Designing a minibinder against a GNAT acetyltransferase

Our target is a GNAT family acetyltransferase from Bacillota: MQIMNATEEDKDELLALYHAMIGGPCEWSETYPDENTIAFDLKNEDLFVMKNDAGEIIATISIDHDDAVESLTCWHEDQAPSGELSRLCVRKDMQGQGIAKQMMNYAGDVLKNRGMKGIHILVREGHVVALSTYAKIGFRTVGECDLFDKHFICMEKKF

We start from this 64-residue minibinder: MTLEELKALLRAYAEDRGNMDLVQRLGYADFRNPDLVAQLTPEERADYERYIDESFDREVGFRH

Computed backbone of the complex, before any changes:
């Protein structure tokens, strides 16, 4: 299995992957993530995919930049500039193998190579496994917010 | 992570595995940190780490 930049050829498969997460614990919808989200991430070379030996996408992660997220006052100056990781998912039949952590590590290395000093993320309240796992890999809680009609815990990690 | 979050997570793990003996041990135990993990056998601790990895893949990807 290999992690690489997604391309325009991956668009339909990525959309299908995002849509397959609808109806589970995921709060995604037909309108987010959508084709415009994919186009934005591709344009910036910020969309990464893991492919199996058959070339199928089994996981994805994005580097994001959302003005509302970046405007939050909880992010520390000693981590600036910092990149946001978002839209991480693992294809349902591939879950339970540590793939999400591999995707986080890869995207973190991309940010580091771009000269970022850290990573920041929003984690949905009540996702206690995700919160615990992020803490174990070096993220710290720095605040909380109400965005997108949801409550999030704000976490950051220094390189 | 808070003690209450760790307690909830360990109970969720025990219930997911159907380990009612562990559910009872967790309900009875003094939940003062750092003794909470001591309620698990070495075998349960290893399995708990697998449960965390399984659950993490499912819980990520739901940020906006």
């Amino acid at each position: 299995m290999q992690i690489m930049n997604a391309t325009e050829e991956d668009k339909d498969e990525l959309l299908a992957l995002y849509h397959a997460m609808i109806g589970g614990p995921c709060e995604w919808s037909e309108t987010y993530p959508d084709e415009n989200t994919i186009a934005f991430d591709l344009k910036n070379e910020d969309l990464f995919v893991m492919k199996n030996d058959a070339g199928e996408i089994i996981a994805t992660i994005s580097i994001d930049h959302d003005d509302a997220v970046e405007s939050l006052t909880c992010w520390h100056e000693d981590q600036a500039p910092s990149g946001e990781l978002s839209r991480l998912c693992v294809r349902k039949d591939m879950q339970g193998q540590g793939i999400a952590k591999q995707m986080m590590n890869y995207a973190g290395d991309v940010l580091k190579n771009r000269g970022m000093k850290g990573i920041h993320i929003l984690v949905r309240e009540g996702h206690v496994v995700a919160l615990s796992t992020y803490a174990k890999i070096g993220f710290r809680t720095v605040g909380e917010c109400d965005l997108f009609d949801k409550h999030f815990i704000c976490m950051e990690k220094k390189f | 992570m808070t003690l209450e979050e760790l307690k909830a997570l360990l109970r969720a793990y025990a219930e997911d595995r159907g380990n009612m003996d562990l559910v009872q041990r967790l309900g009875y135990a003094d939940f003062r940190n750092p003794d909470l993990v001591a309620q698990l056998t070495p075998e349960e601790r290893a399995d708990y780490e697998r449960y965390i990895d399984e659950s993490f893949d499912r819980e990520v990807g739901f940020r906006h």

The binder approaches with helix 4 and its tail. Its F56 sits among target A100, A130, T133 and Y134, its D57 and E59 hydrogen-bond to target backbone around G96 and V129 respectively, and the tail runs past target W28 and L88. Nothing here is measured in a lab: every structure and every outcome is a computer prediction. Each variant is built on the best design so far, which we call the template.

We begin with R32Y, Y48L, D57E and F62W. Binder R32 and Y48 have no steady target contact, D57 bonds to the backbone of target G96, Q97 and A100, and F62 touches target M21, P25, C26 and H127. Computed binding goes up, and this becomes the template. The longer E57 bonds to target G96, I99 and A100, while W62 meets target C26, V123 and Y134 and bonds to L122's backbone. Either may fit better, but the substitutions share the credit.

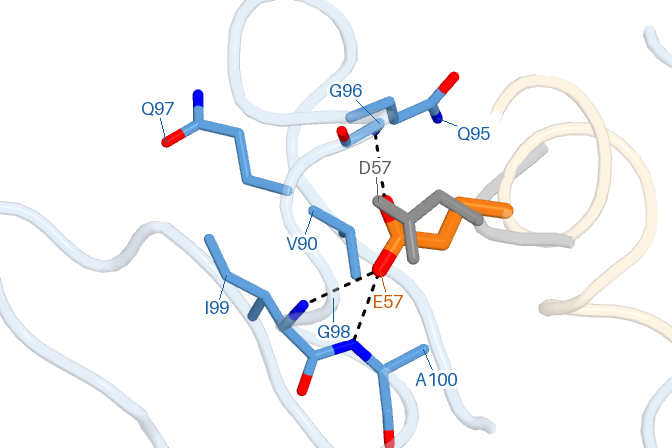
D57E beside target G96, I99 and A100, with the old side chain gray, the new one orange and the target blue. In every panel, a dashed line is a polar contact in that particular model; the text counts only contacts that most of the models share.

Next come L9A, E57D and W62F, trimming a helix 1 leucine that rests on target V128 and V129 and reversing the two interface substitutions just described. Computed binding drops steeply, no reliable pose emerges, and the template stays. The starting design also has D57 and F62, so losing the leucine's hydrophobic contact may contribute.

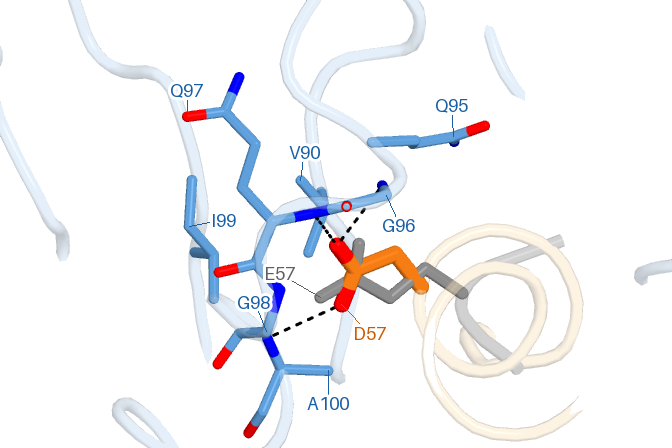
E57D beside target V90 and Q95 through A100.

Now consider I52H, D53E and G61L. In helix 4, I52 touches target V129 and D53 pairs with target K136; in the tail, G61 makes backbone hydrogen bonds to target W28 and L88. The result is a large fall in computed binding, with the binder's placement uncertain. Leucine may crowd a spot that suits flexible glycine, though we cannot separate the substitutions.

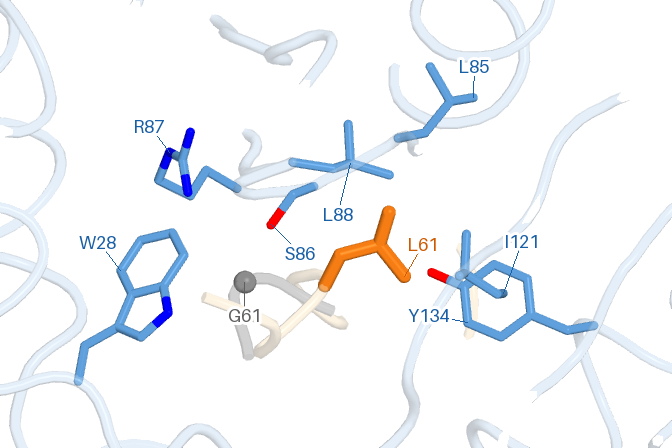
G61L near target W28, R87 and L88.

L9V, F56K and V60L alter hydrophobic contacts: binder L9 on target V128 and V129, F56 among target A100, A130 and Y134, and V60 on target L88. Computed binding goes far down, leaving no dependable pose. Putting a charged lysine in the phenylalanine's largely nonpolar niche is a plausible cause.

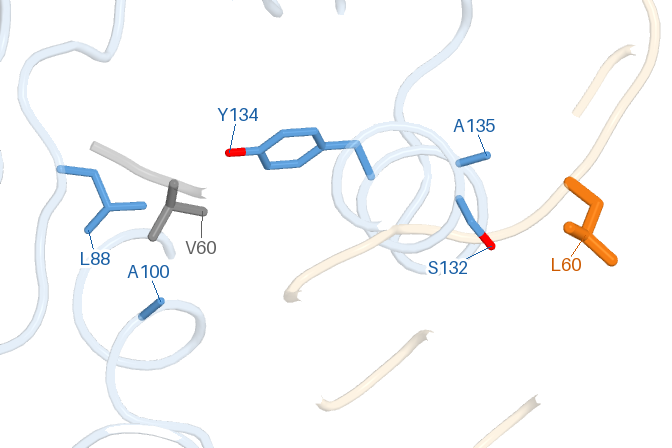
V60L near target L88 and A100, with the variant laid onto the template's pose.

Another variant combines M1R, E49M, D53E and E57G. Binder M1 touches target V128 and S132, E49 and D53 form salt bridges with target K136, and E57 holds the target backbone near G96. Computed binding falls sharply, and the complex is unresolved. Methionine and glycine lack the carboxylates behind those polar contacts, which may account for the loss.

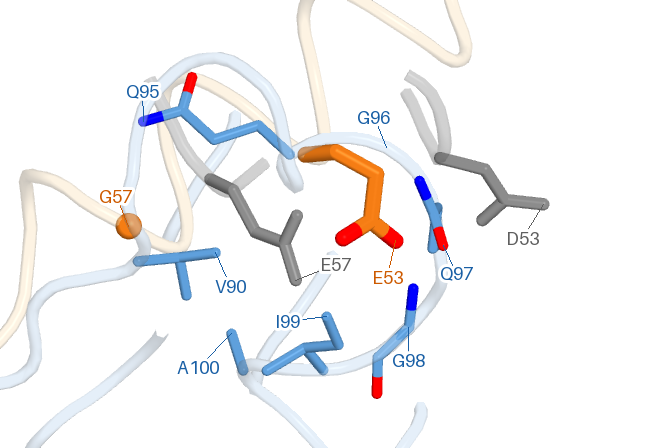
E57G and D53E, with target V90 and Q95 through A100.

With L9T, E57D and W62A, we change the leucine on target V128 and V129, the glutamate by target G96, and the tryptophan against target C26 and Y134. Down goes computed binding, by a wide margin and without a trustworthy pose. Shrinking all three side chains probably removes too much support at once.

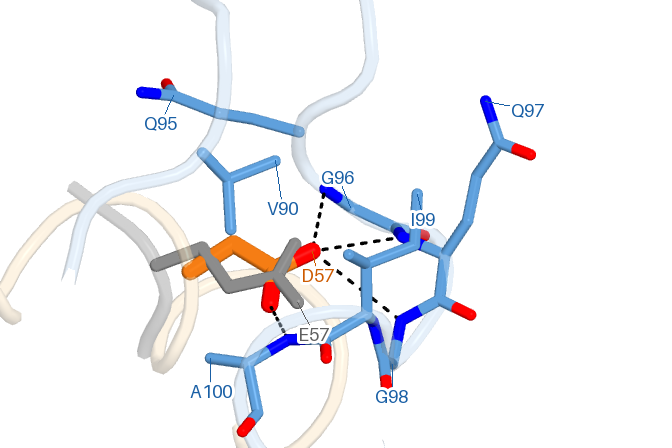
E57D next to target Q95, G96 and A100.

Then we have L9T, Q24R and D30Y. Binder L9 lies on target V128 and V129, while Q24 and D30, in helix 2, make no lasting contact. Computed binding goes up greatly, and all three enter the template. T9 leaves the interface, and helix 2 moves in: R24 and Y28 meet target V128, V23 meets target V129, Y30 lies against target S132 and K136, and G27's backbone bonds to target S132. Helix 2 seems to cover this surface better than helix 1, which would make the leucine dispensable.

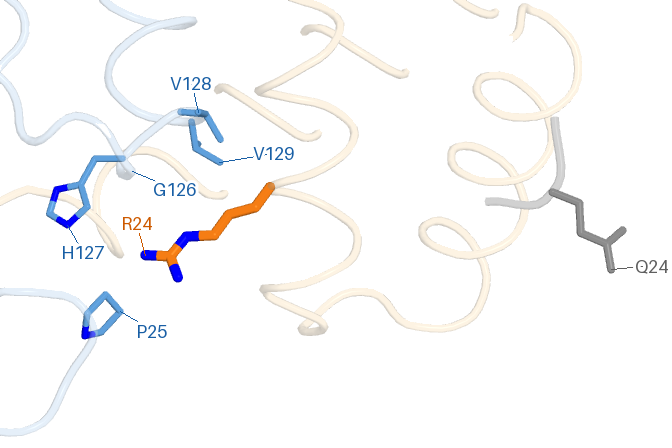
Q24R near target H127, V128 and V129, with the old binder laid onto the new pose.

S55Y, E57Y and V60L follow. Binder S55 grazes target V129, E57 bonds to target G96, I99 and A100, and V60 touches target L88 and C89. We see computed binding go down heavily, with no settled pose. Tyrosine cannot mimic a carboxylate accepting backbone hydrogen bonds, and the added bulk may also interfere.

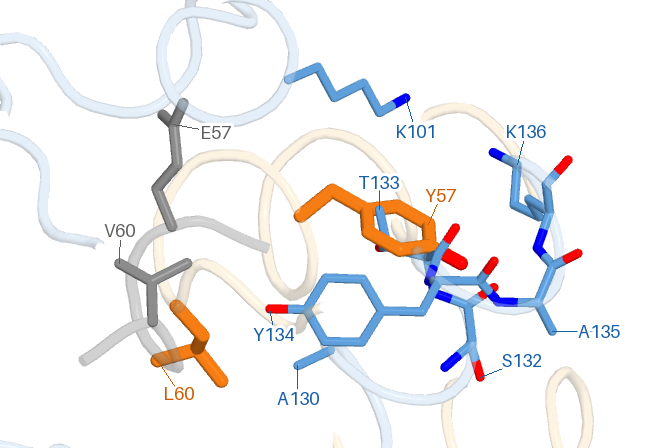
E57Y and V60L laid onto the template's pose, with target K101, T133 and Y134.

Take E49Q, I52V and E59W. Binder E49 contacts target K136, I52 rests on target S132, and E59 bonds to the backbone of target V128, V129 and A130. Computed binding plunges, and the binder cannot be placed reliably. E59 sits at the start of a target helix, where exposed amides favor an acid, so tryptophan is a reasonable suspect.

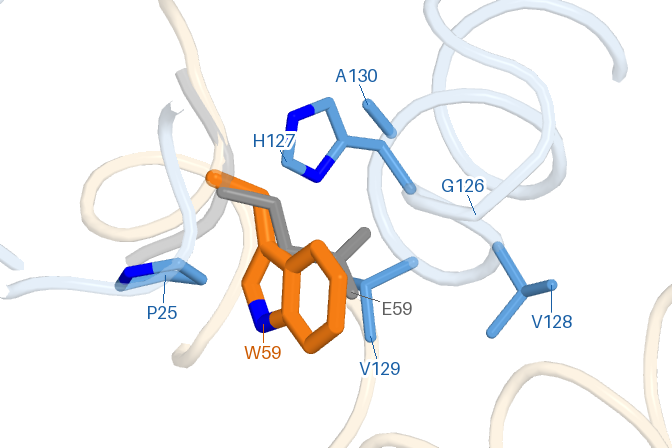
E59W beside target H127 through A130.

In F56N, E57W and H64S, the old residues are the ring by target A130 and Y134, the acid by target G96, and the terminal histidine on target Y32 and F148. The drop in computed binding is large, and no clear pose remains. Giving up nonpolar packing and hydrogen bonds together likely unseats helix 4.

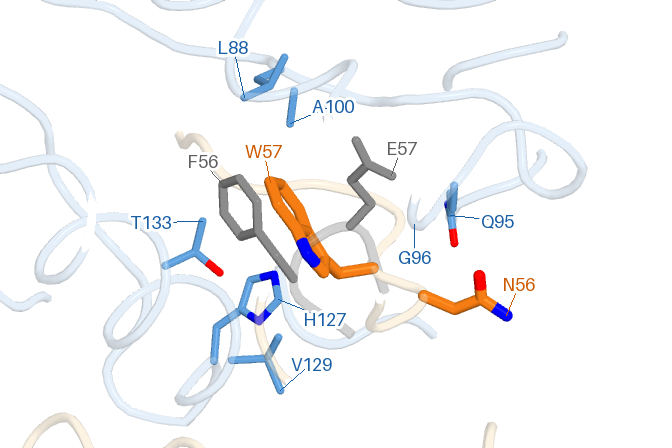
E57W and F56N among target L88, Q95, A100 and T133.

We turn to I52A and R58H in helix 4. I52 leans on target S132, and R58 brushes target P25 and Q95. Computed binding goes down a long way. A52 only skims target V129, S132 and T133, and H58 hardly reaches target Q95. Binder F31 gains contact with target S132, but binder G27 loses its bond there. Perhaps isoleucine's bulk helps seat both helices.

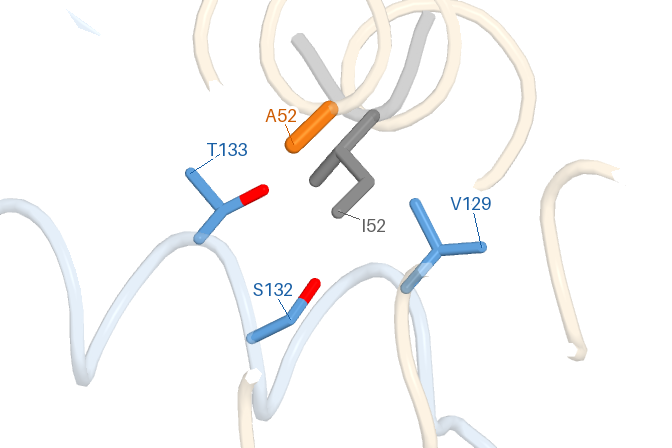
I52A facing target V129, S132 and T133.

N33M and H64N change a binder loop residue with no steady contact and the histidine on target Y32 and F148. Computed binding goes up, so both are carried forward. N64 lies against target I121 and hydrogen-bonds to target Y134, and binder W62 gains target F148 and F152, although E59 loses a bond to target H127. A small polar end may let the tail settle better, but N33M could contribute too.

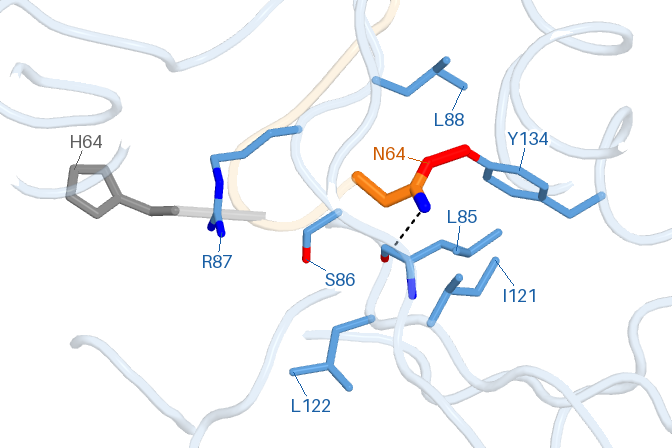
H64N near target I121 and Y134, with the old binder laid onto the new pose.

M20W, G27D and F31L all fall in helix 2. M20 touches target P25, G27 bonds to target S132, and F31 covers target L131, A135 and M155. This sends computed binding far down, with no credible pose. A closely seated helix may have no room for aspartate in place of glycine, and the other substitutions could disturb its packing.

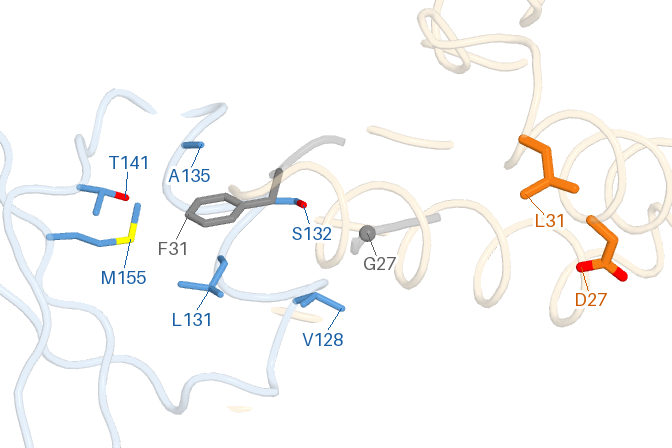
F31L and G27D laid onto the template's pose, near target L131, S132 and M155.

Next are S55F and R63I. Binder S55 lightly touches target V129, while R63 forms salt bridges with target D64 and E84. Computed binding declines steeply. F55 now rests on target V129, and I63 nestles among target L85, L88, I121 and Y134, but the salt bridges are gone, as is binder E59's bond to target V128. The extra hydrophobic contact apparently does not repay those losses.

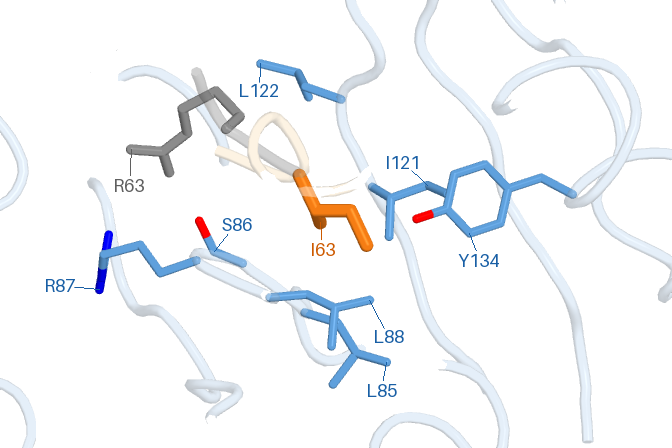
R63I among target L85, L88, I121 and Y134.

Consider F56Y, E59A and R63K, which change the ring by target Y134, the acid on target V128 through A130, and the arginine paired with target D64 and E84. Computed binding goes down markedly. Y56 keeps the ring's neighbors, and K63 keeps the salt bridges and adds target D66, though it loses target L122, F152 and the backbone bond to R87. A59 loses the glutamate's hydrogen bonds, a likely but unproven part of the cost.

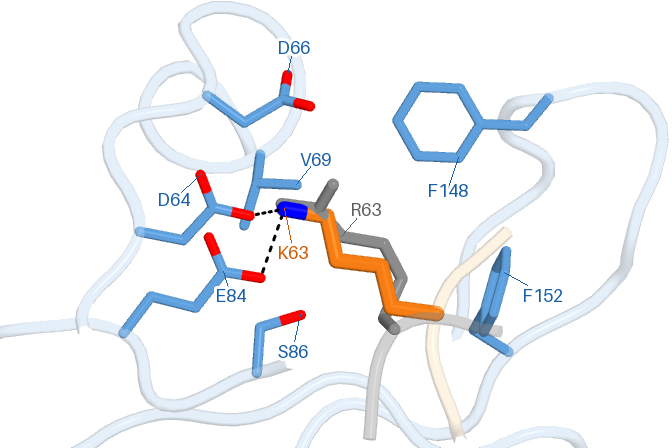
R63K near target D64, D66 and E84.

S55G and W62Y replace the serine at the edge of target V129 and the tryptophan against target Y32, R124, F148, K150 and F152. Computed binding suffers a large drop. G55 remains marginal, Y62 only grazes target C26, W28 and L88, and binder V23 and G27 lose contacts. The smaller ring may fill the site poorly, while glycine may loosen helix 4.

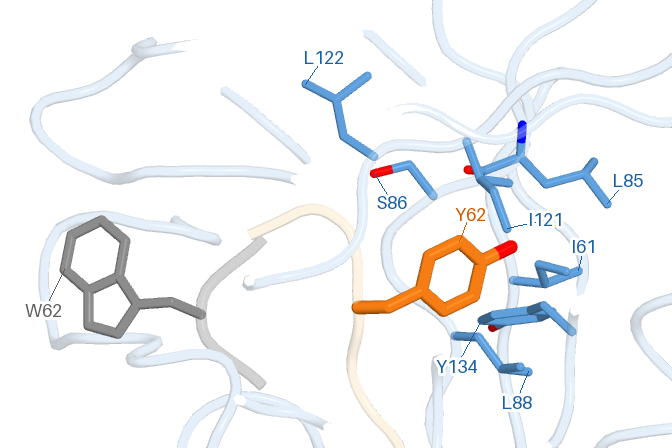
W62Y near target L88, L122 and Y134, with the old binder laid onto the new pose.

The best design therefore carries L9T, Q24R, D30Y, R32Y, N33M, Y48L, D57E, F62W and H64N. Its interface is confidently modelled, and its computed binding is far above that of the start.

Its sequence is: MTLEELKATLRAYAEDRGNMDLVRRLGYAYFYMPDLVAQLTPEERADLERYIDESFEREVGWRN

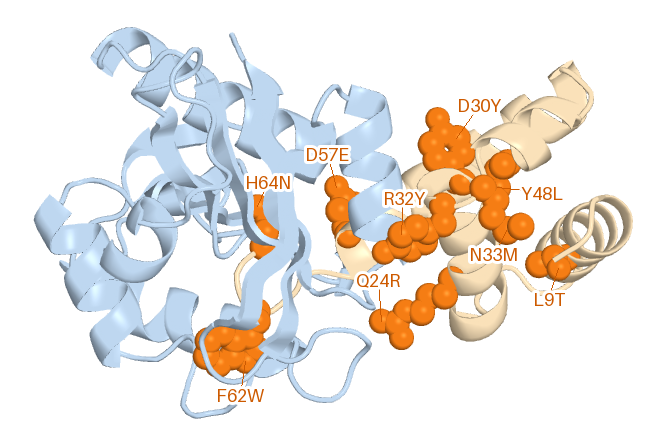
The final complex, with the target pale blue, the binder pale orange and side chains that differ from the start as orange spheres.

So what does this target want? Because substitutions always come in groups, our reading of each position is an inference. The predictions favor acids at binder 57 and 59, here both glutamate, bonding to backbone at the starts of target helices, with a nonpolar phenylalanine at 56 and acids at 49 and 53 facing target lysines. In the tail they favor valine at 60, glycine at 61, a broad tryptophan ring at 62, arginine at 63 toward target D64 and E84, and a small polar residue at 64.

They also favor helix 2 lying along target V128 through K136, with binder R24, Y30 and F31 supplying large side chains, G27 allowing a close approach, and I52 packing alongside. What they suggest avoiding is removing the backbone-binding acids, putting a charged or small polar residue at 56, enlarging the interface glycines, shrinking 52 or 62, and trading salt bridges for hydrophobic contact.